Nanobody mutations against the Stieleria DUF1580 domain-containing protein

The target is a DUF1580 domain-containing protein from Stieleria: MSNTNLLRILSEDAIPLSDVPSMIPGRRPHVSTIWRWHRNGVRGVRLEAVRVGRSVITSKQAVTRFLIHLNPPSKEGGKR

The starting nanobody, numbered sequentially along its chain, is: QVQLVESGGGLVQPGGSLRLSCAASGFPVNDLDMYWVRQAPGKGPEWLSHMGRGKNDTKYTDSVKGRFTISRDNAKNTLYLQMNSLKPDDTAVYYCVAVDLSGKILPYWGQGTQVTVSS

This is the structural model for those sequences.
Amino acid sequence: MSNTNLLRILSEDAIPLSDVPSMIPGRRPHVSTIWRWHRNGVRGVRLEAVRVGRSVITSKQAVTRFLIHLNPPSKEGGKR
Amino acid sequence: QVQLVESGGGLVQPGGSLRLSCAASGFPVNDLDMYWVRQAPGKGPEWLSHMGRGKNDTKYTDSVKGRFTISRDNAKNTLYLQMNSLKPDDTAVYYCVAVDLSGKILPYWGQGTQVTVSS
Repeated sequence: MSNTNLLRILSEDAIPLSDVPSMIPGRRPHVSTIWRWHRNGVRGVRLEAVRVGRSVITSKQAVTRFLIHLNPPSKEGGKR
Repeated sequence: QVQLVESGGGLVQPGGSLRLSCAASGFPVNDLDMYWVRQAPGKGPEWLSHMGRGKNDTKYTDSVKGRFTISRDNAKNTLYLQMNSLKPDDTAVYYCVAVDLSGKILPYWGQGTQVTVSS
């Protein structure tokens, strides 16, 4: 990962990758899914994360950017 | 109720400039993380810029860094995107997005405003 990703994440609301499942709307994914989002991505979009010591760290804002890329704006999920 | 209304889009020639506005209601614009996001025809959404809640913490994606500037006017409750040196590849619908991060991620989207960069 580039120095740009490290600086971006550390200047945001940094969280360990293990905290991400609780933030995801709808059904809580297993933590292994979060690792797959980081390592492999989804449809060419990867969850930004960096290694700091023994931990792999992302941010609330990085998760937000990831979800934004995967969920186009629409009639808001079809219901109002 | 949270509402976001974008304006300022239009047709502009390459190299030109536009300023987009996002009028927010139902919350102070300073209270949530604010994003500009665009979606070009046939493409997925792309975040462009982010202004963190509570302060002037700004981030930009690499493709717009140096050309686009996000700003906020708390008195008018409005977010802006100044777009300079526009290119045909910037053609897209531009959305203002407010994101509540106090629990599960909760985004609120505007309706979008069209920007077309063409000769």

All structures and binding outcomes here are computational predictions, and none has been measured.

Mutant 1. With R53L and V99M, the binder is predicted to hold the target less firmly than the starting design, which remains the current lead. In CDR2, leucine cannot keep R53's salt bridge to target D13. In CDR3, V99 rests against target T64, whereas the longer methionine meets target P29 in a different binding pose.

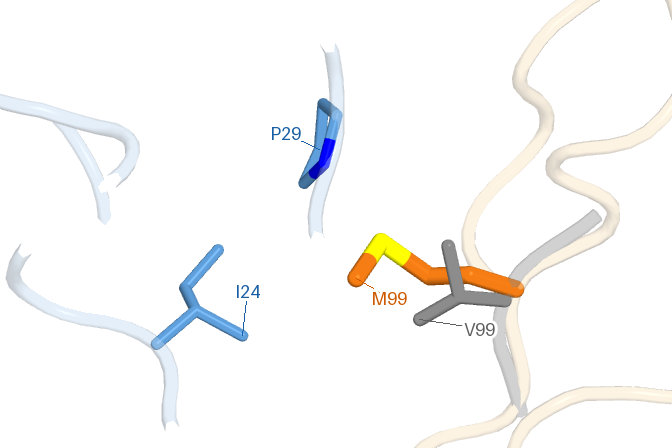
V99M near target I24 and P29, with the old binder overlaid on the new pose, the old side chain gray, the new orange and target residues blue. Throughout, dashed lines are the polar contacts of just the one model drawn; only those that persist from model to model count as bonds in the text.

Mutant 2. R53Q and K59E, compared with the current lead, produce looser predicted binding. The bridge to target D13 is again lost. Binder K59 in CDR2 touches target R8 and E12 and hydrogen-bonds to S11. Glutamate gains a salt bridge to R8, but gives up that hydrogen bond and brings negative charge near E12, which may offset the gain.

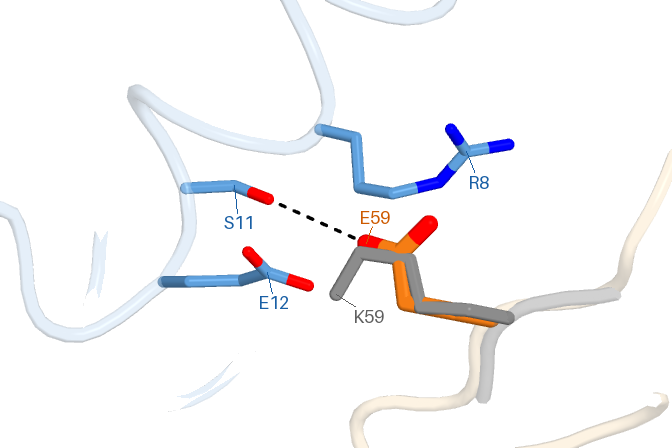
K59E with target R8, S11 and E12.

Mutant 3. The CDR3 variant L101S, K104P, I105L is expected to bind far less tightly, and yields no reliable pose. In the current lead, L101 lies against target K60 and Q61, K104 touches target M23 and hydrogen-bonds to the I24 backbone, and I105 contacts target M23 and V63 while pairing backbones with M23. Changing all three may unseat the loop.

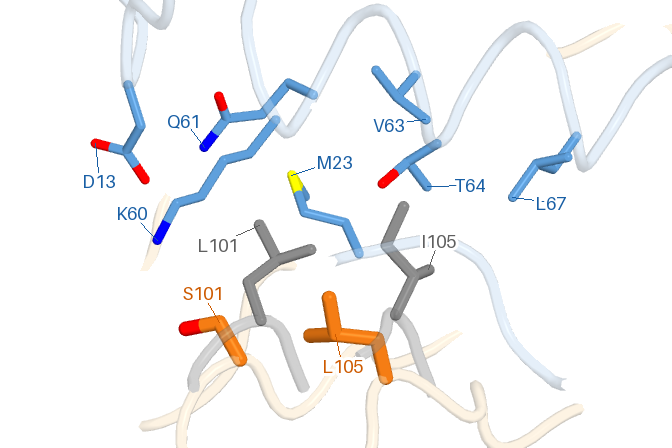
I105L and L101S overlaid on the earlier pose, near target M23, K60, Q61 and V63.

Mutant 4. With R53K and I105D, the modelled hold is far weaker and the binder has no dependable placement. Lysine keeps the positive charge facing target D13, but aspartate would put a charge against the nonpolar target M23 and V63, a plausible cost.

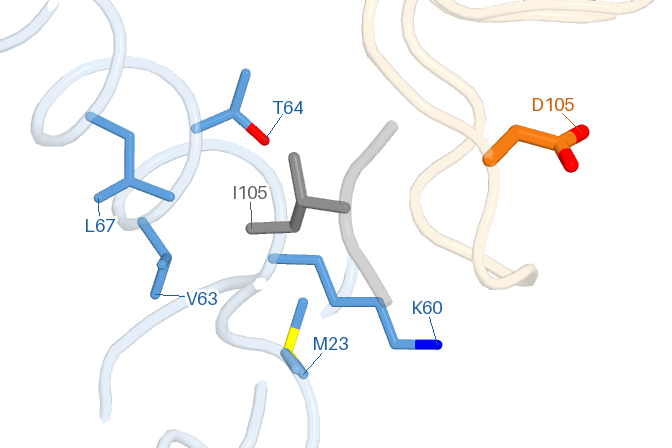
I105D overlaid on the earlier pose, near target M23, V63 and L67.

Mutant 5. Y35T, D57Q and I105Y produce far looser predicted binding, with the pose unresolved. Threonine removes the CDR1 ring that covers target T64 and I68, while tyrosine may be too bulky beside target M23. Binder D57 only grazes target S11, so it seems the least likely cause.

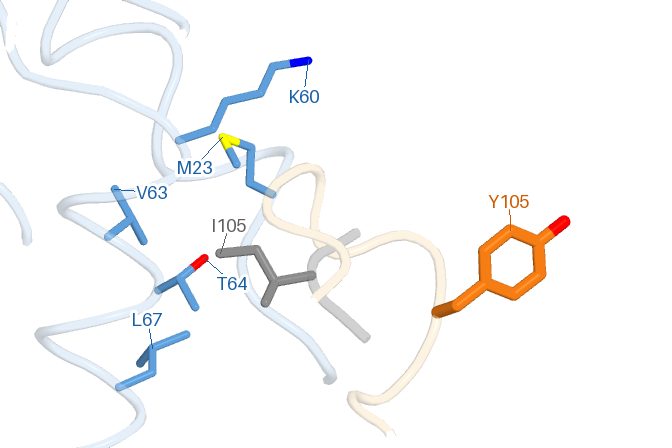
I105Y overlaid on the earlier pose, near target M23, V63 and L67.

Mutant 6. The P28I, T58A, L101T variant is expected to bind about as tightly as the current lead, which stays. Binder positions 28 and 58 make no lasting contact before or after. T101 lets go of target Q61 but still touches K60 and adds a backbone hydrogen bond to it, so a smaller polar residue appears tolerable here.

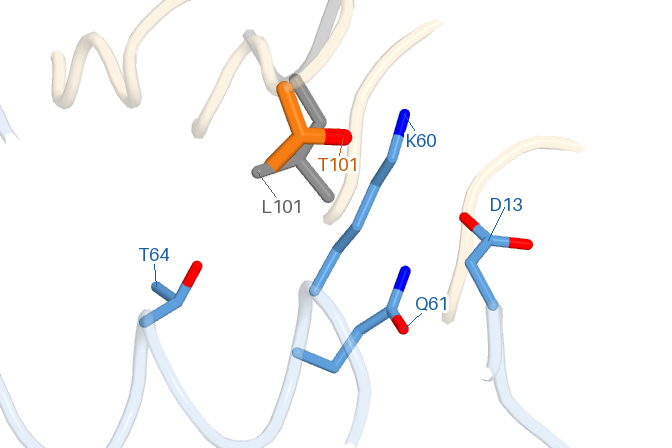
L101T with target K60, Q61 and T64.

Mutant 7. With R53K, L101S and I105L, the binder is predicted to hold far less firmly, and no pose is trustworthy. The mutations alter residues facing target D13, K60 and M23. As this shares L101S and I105L with mutant 3, the proline there is not needed for a large loss.

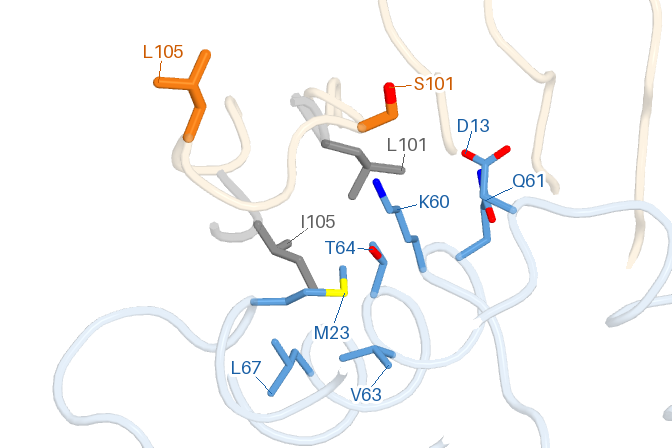
I105L and L101S overlaid on the earlier pose, near target M23, K60, Q61 and V63.

Mutant 8. D33K, Y35W and K59A produce far looser computed binding and an uncertain pose. In CDR1, D33K reverses the charge of a residue that hydrogen-bonds to target Q61, and Y35W enlarges the ring over target T64 and I68. Alanine at binder 59 cannot supply the side-chain bond to target S11. Their effects cannot be separated.

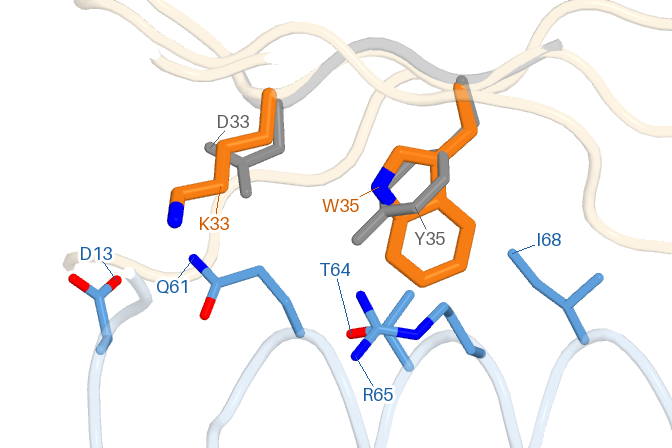
Y35W and D33K overlaid on the earlier pose, near target Q61, T64 and I68.

Mutant 9. The D33P, R53K, K59R variant is expected to bind far less tightly. Binder P33 loses target Q61, and K53 fails to bridge to target D13 despite its charge. R59 keeps the hydrogen bond to target S11 but leaves R8 and E12, and binder Y60 loses its backbone bond to R8. Conserving charge does not conserve these contacts.

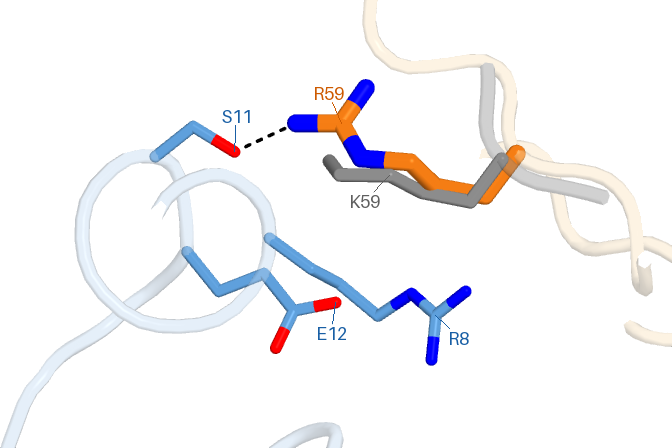
K59R with target R8, S11 and E12.

Mutant 10. With Y35N and I105F, the predicted hold is weaker. Binder N35 keeps target I68 but loses T64. F105 spreads across target M23, I24, P25, V63 and L67, yet lacks the backbone bond to M23. The pose shifts, pulling binder W47 off target R8 and H69 and binder R53 off D13. The extra local packing apparently cannot cover these losses.

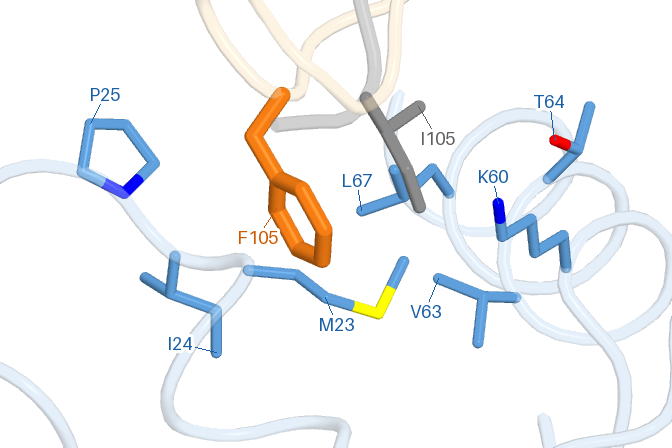
I105F with target M23, I24, P25, V63 and L67.

Mutant 11. R53K and V99T produce far looser predicted binding, without a credible pose. Lysine offers target D13 fewer hydrogen-bonding groups than arginine, and threonine makes the contact with target T64 more polar. Neither mutation is isolated, and the contacts do not explain so large a loss.

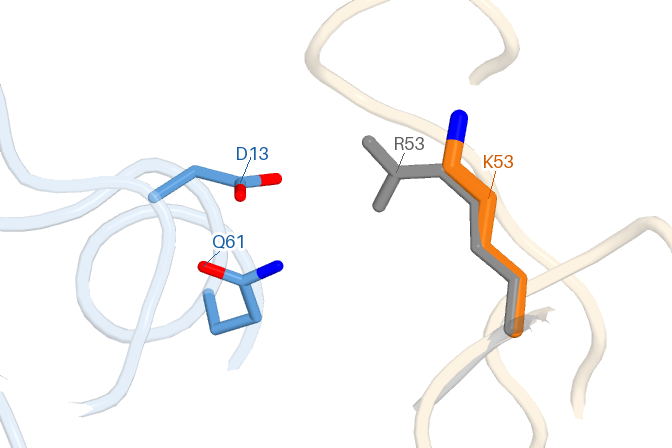
R53K overlaid on the earlier pose, near target D13 and Q61.

Mutant 12. The V29I, L101Y, P107L variant is expected to bind more tightly and becomes the current lead. Y101 retains target K60 and Q61 and reaches T64, adding packing and a hydrogen bond, as suits a ring with a polar tip. Binder K104 now bonds to the target G26 backbone. Binder I29 has no stable contact and L107 only brushes target I68 and K79, making tyrosine the likeliest contributor, though it is not tested alone.

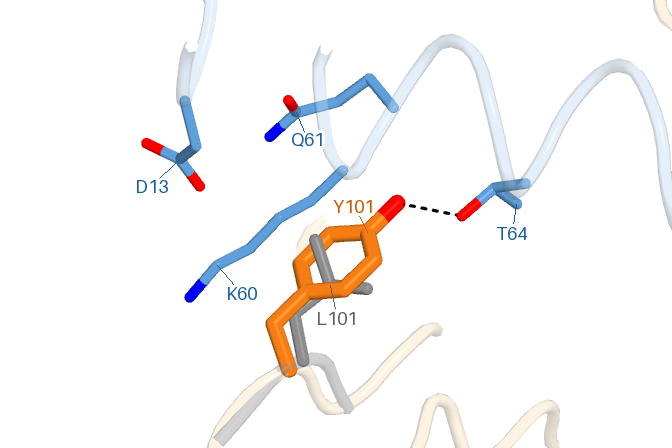
L101Y with target K60, Q61 and T64.

Mutant 13. With Y101L, L106N and L107M, the binder is predicted to hold about as firmly, and the current lead stays. L101 gives up target T64, while M107 settles against target L67 and I68, perhaps compensating with nonpolar packing. Binder 106 just skims target K79 either way.

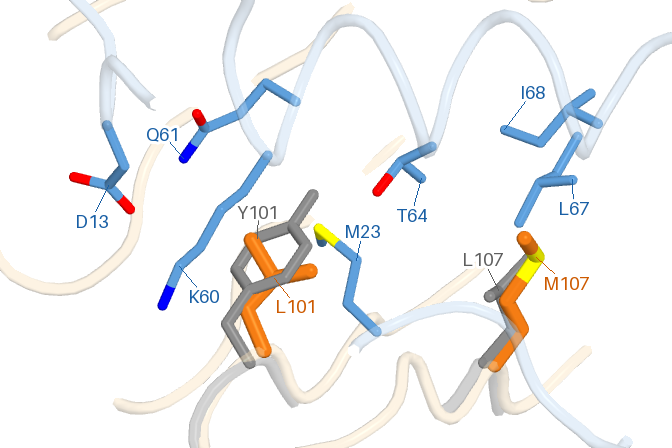
Y101L and L107M with target K60, Q61, T64, L67 and I68.

Mutant 14. Y35S and I105K produce far looser modelled binding. Serine scarcely reaches target T64, and K105 abandons target M23, V63 and L67, along with the backbone bond to M23. In the shifted pose, binder D33 trades its bond to target Q61 for a salt bridge to K60, and binder R53 loses D13. The nonpolar patch seems a poor home for either charge.

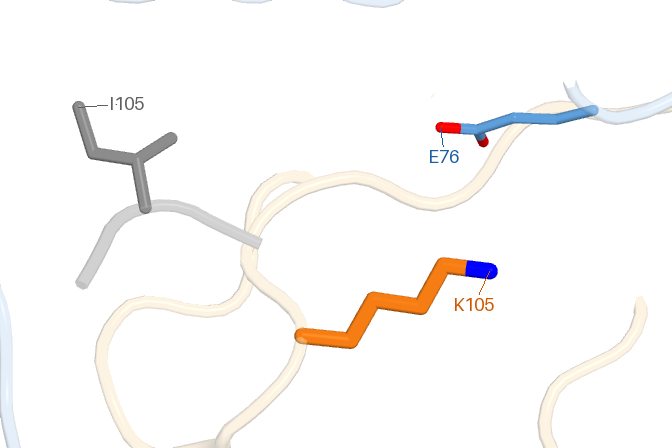
I105K and target E76, with the old binder overlaid on the new pose.

Mutant 15. The D33E, R53P, Y108F variant is expected to bind about as tightly as the current lead and is not kept. Binder E33 preserves the bond to target Q61 and adds packing, though it sits near the like-charged D13. P53 loses target D13, F108 leaves target K79, and binder H50 gains a hydrogen bond to target R65. The R53 bridge is thus dispensable in this combination, possibly through compensation.

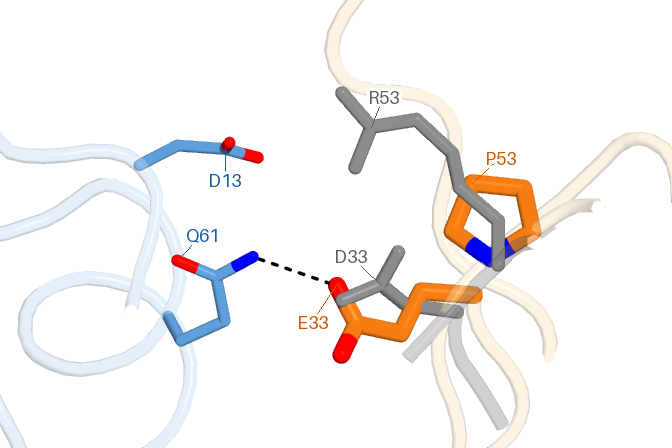
D33E and R53P with target D13 and Q61.

Mutant 16. With Y101T and K104M, the predicted hold is far weaker, and no convincing pose emerges. Threonine gives up the ring that reaches target T64, and methionine lacks the amine to bond with the target G26 backbone. Since T101 is tolerated in mutant 6, suspicion falls on K104M, although the background differs.

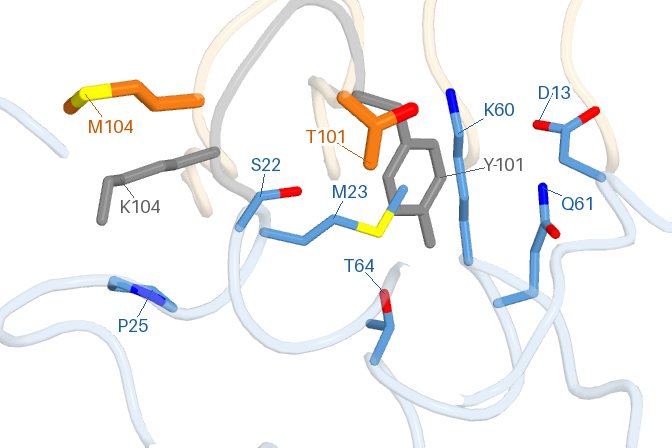
Y101T and K104M overlaid on the earlier pose, near target M23, P25, K60 and T64.

Mutant 17. R53L, K59Q and Y108S produce looser predicted binding. Binder Q59 still hydrogen-bonds to target S11 but leaves R8 and E12, while L53 loses target D13 and S108 loses target K79. Removing two positive charges beside the acidic target E12 and D13 may account for the decline.

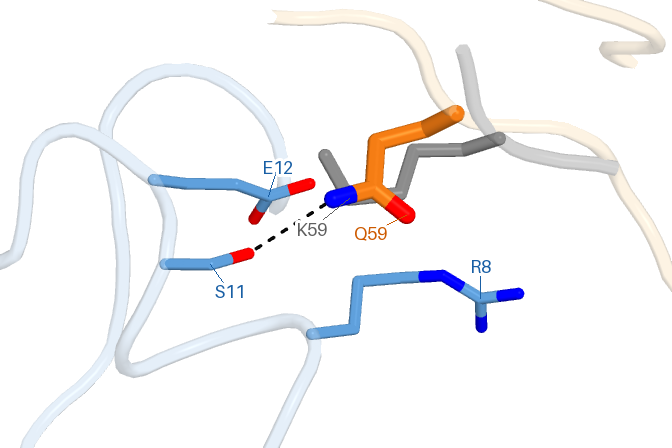
K59Q with target R8, S11 and E12.

Mutant 18. The G52R, L106N variant is expected to bind more tightly and becomes the current lead. Where glycine makes no steady contact, R52 in CDR2 lies against target E12 and Q61 and joins binder R53 in bridging to D13. Binder K59 releases E12 and Y101 releases Q61, while K104 adds packing on target I24 and P25. N106 has no lasting contact and also appears in the neutral mutant 13, so the arginine probably drives the gain.

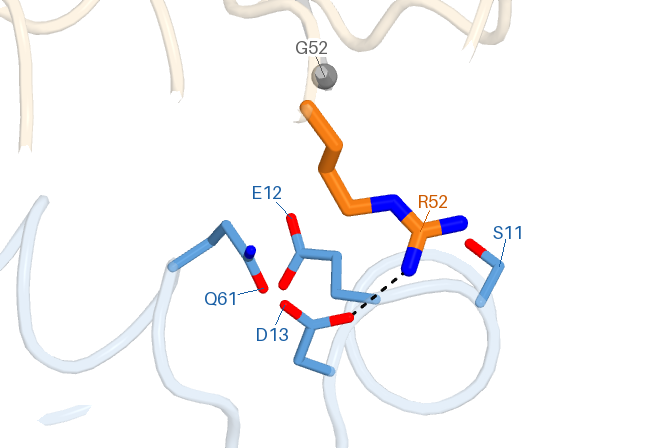
G52R with target S11, E12, D13 and Q61.

The best design carries V29I, G52R, L101Y, L106N and P107L. It has a confidently modelled interface and is predicted to bind far more tightly than the start: QVQLVESGGGLVQPGGSLRLSCAASGFPINDLDMYWVRQAPGKGPEWLSHMRRGKNDTKYTDSVKGRFTISRDNAKNTLYLQMNSLKPDDTAVYYCVAVDYSGKINLYWGQGTQVTVSS

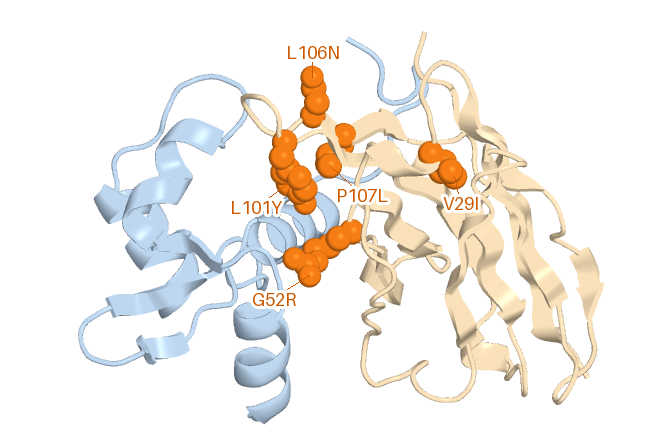
The final complex, with the target pale blue, the binder pale orange and side chains changed from the start as orange spheres.

For this target, the predictions favor positive charge in CDR2: R52 and R53 at the acidic target loop around D13, and K59 at R8 and S11. They favor an acidic binder residue 33 for target Q61, with Y35, V99 and Y101 around T64, although position 101 tolerates alternatives in some combinations. Binder K104 bonds to the target loop backbone at G26, and I105 fits against target M23, V63 and L67. The unmutated framework residues V37, P45, W47, Y95 and W109 give largely nonpolar cover to the target from R65 to P73.

The predictions disfavor every mutant that replaces binder Y35, K59, V99, K104 or I105, or carries R53K. Charge at binder 105 looks especially worth avoiding. All these mutations come in combinations, so the case against any single one remains an inference.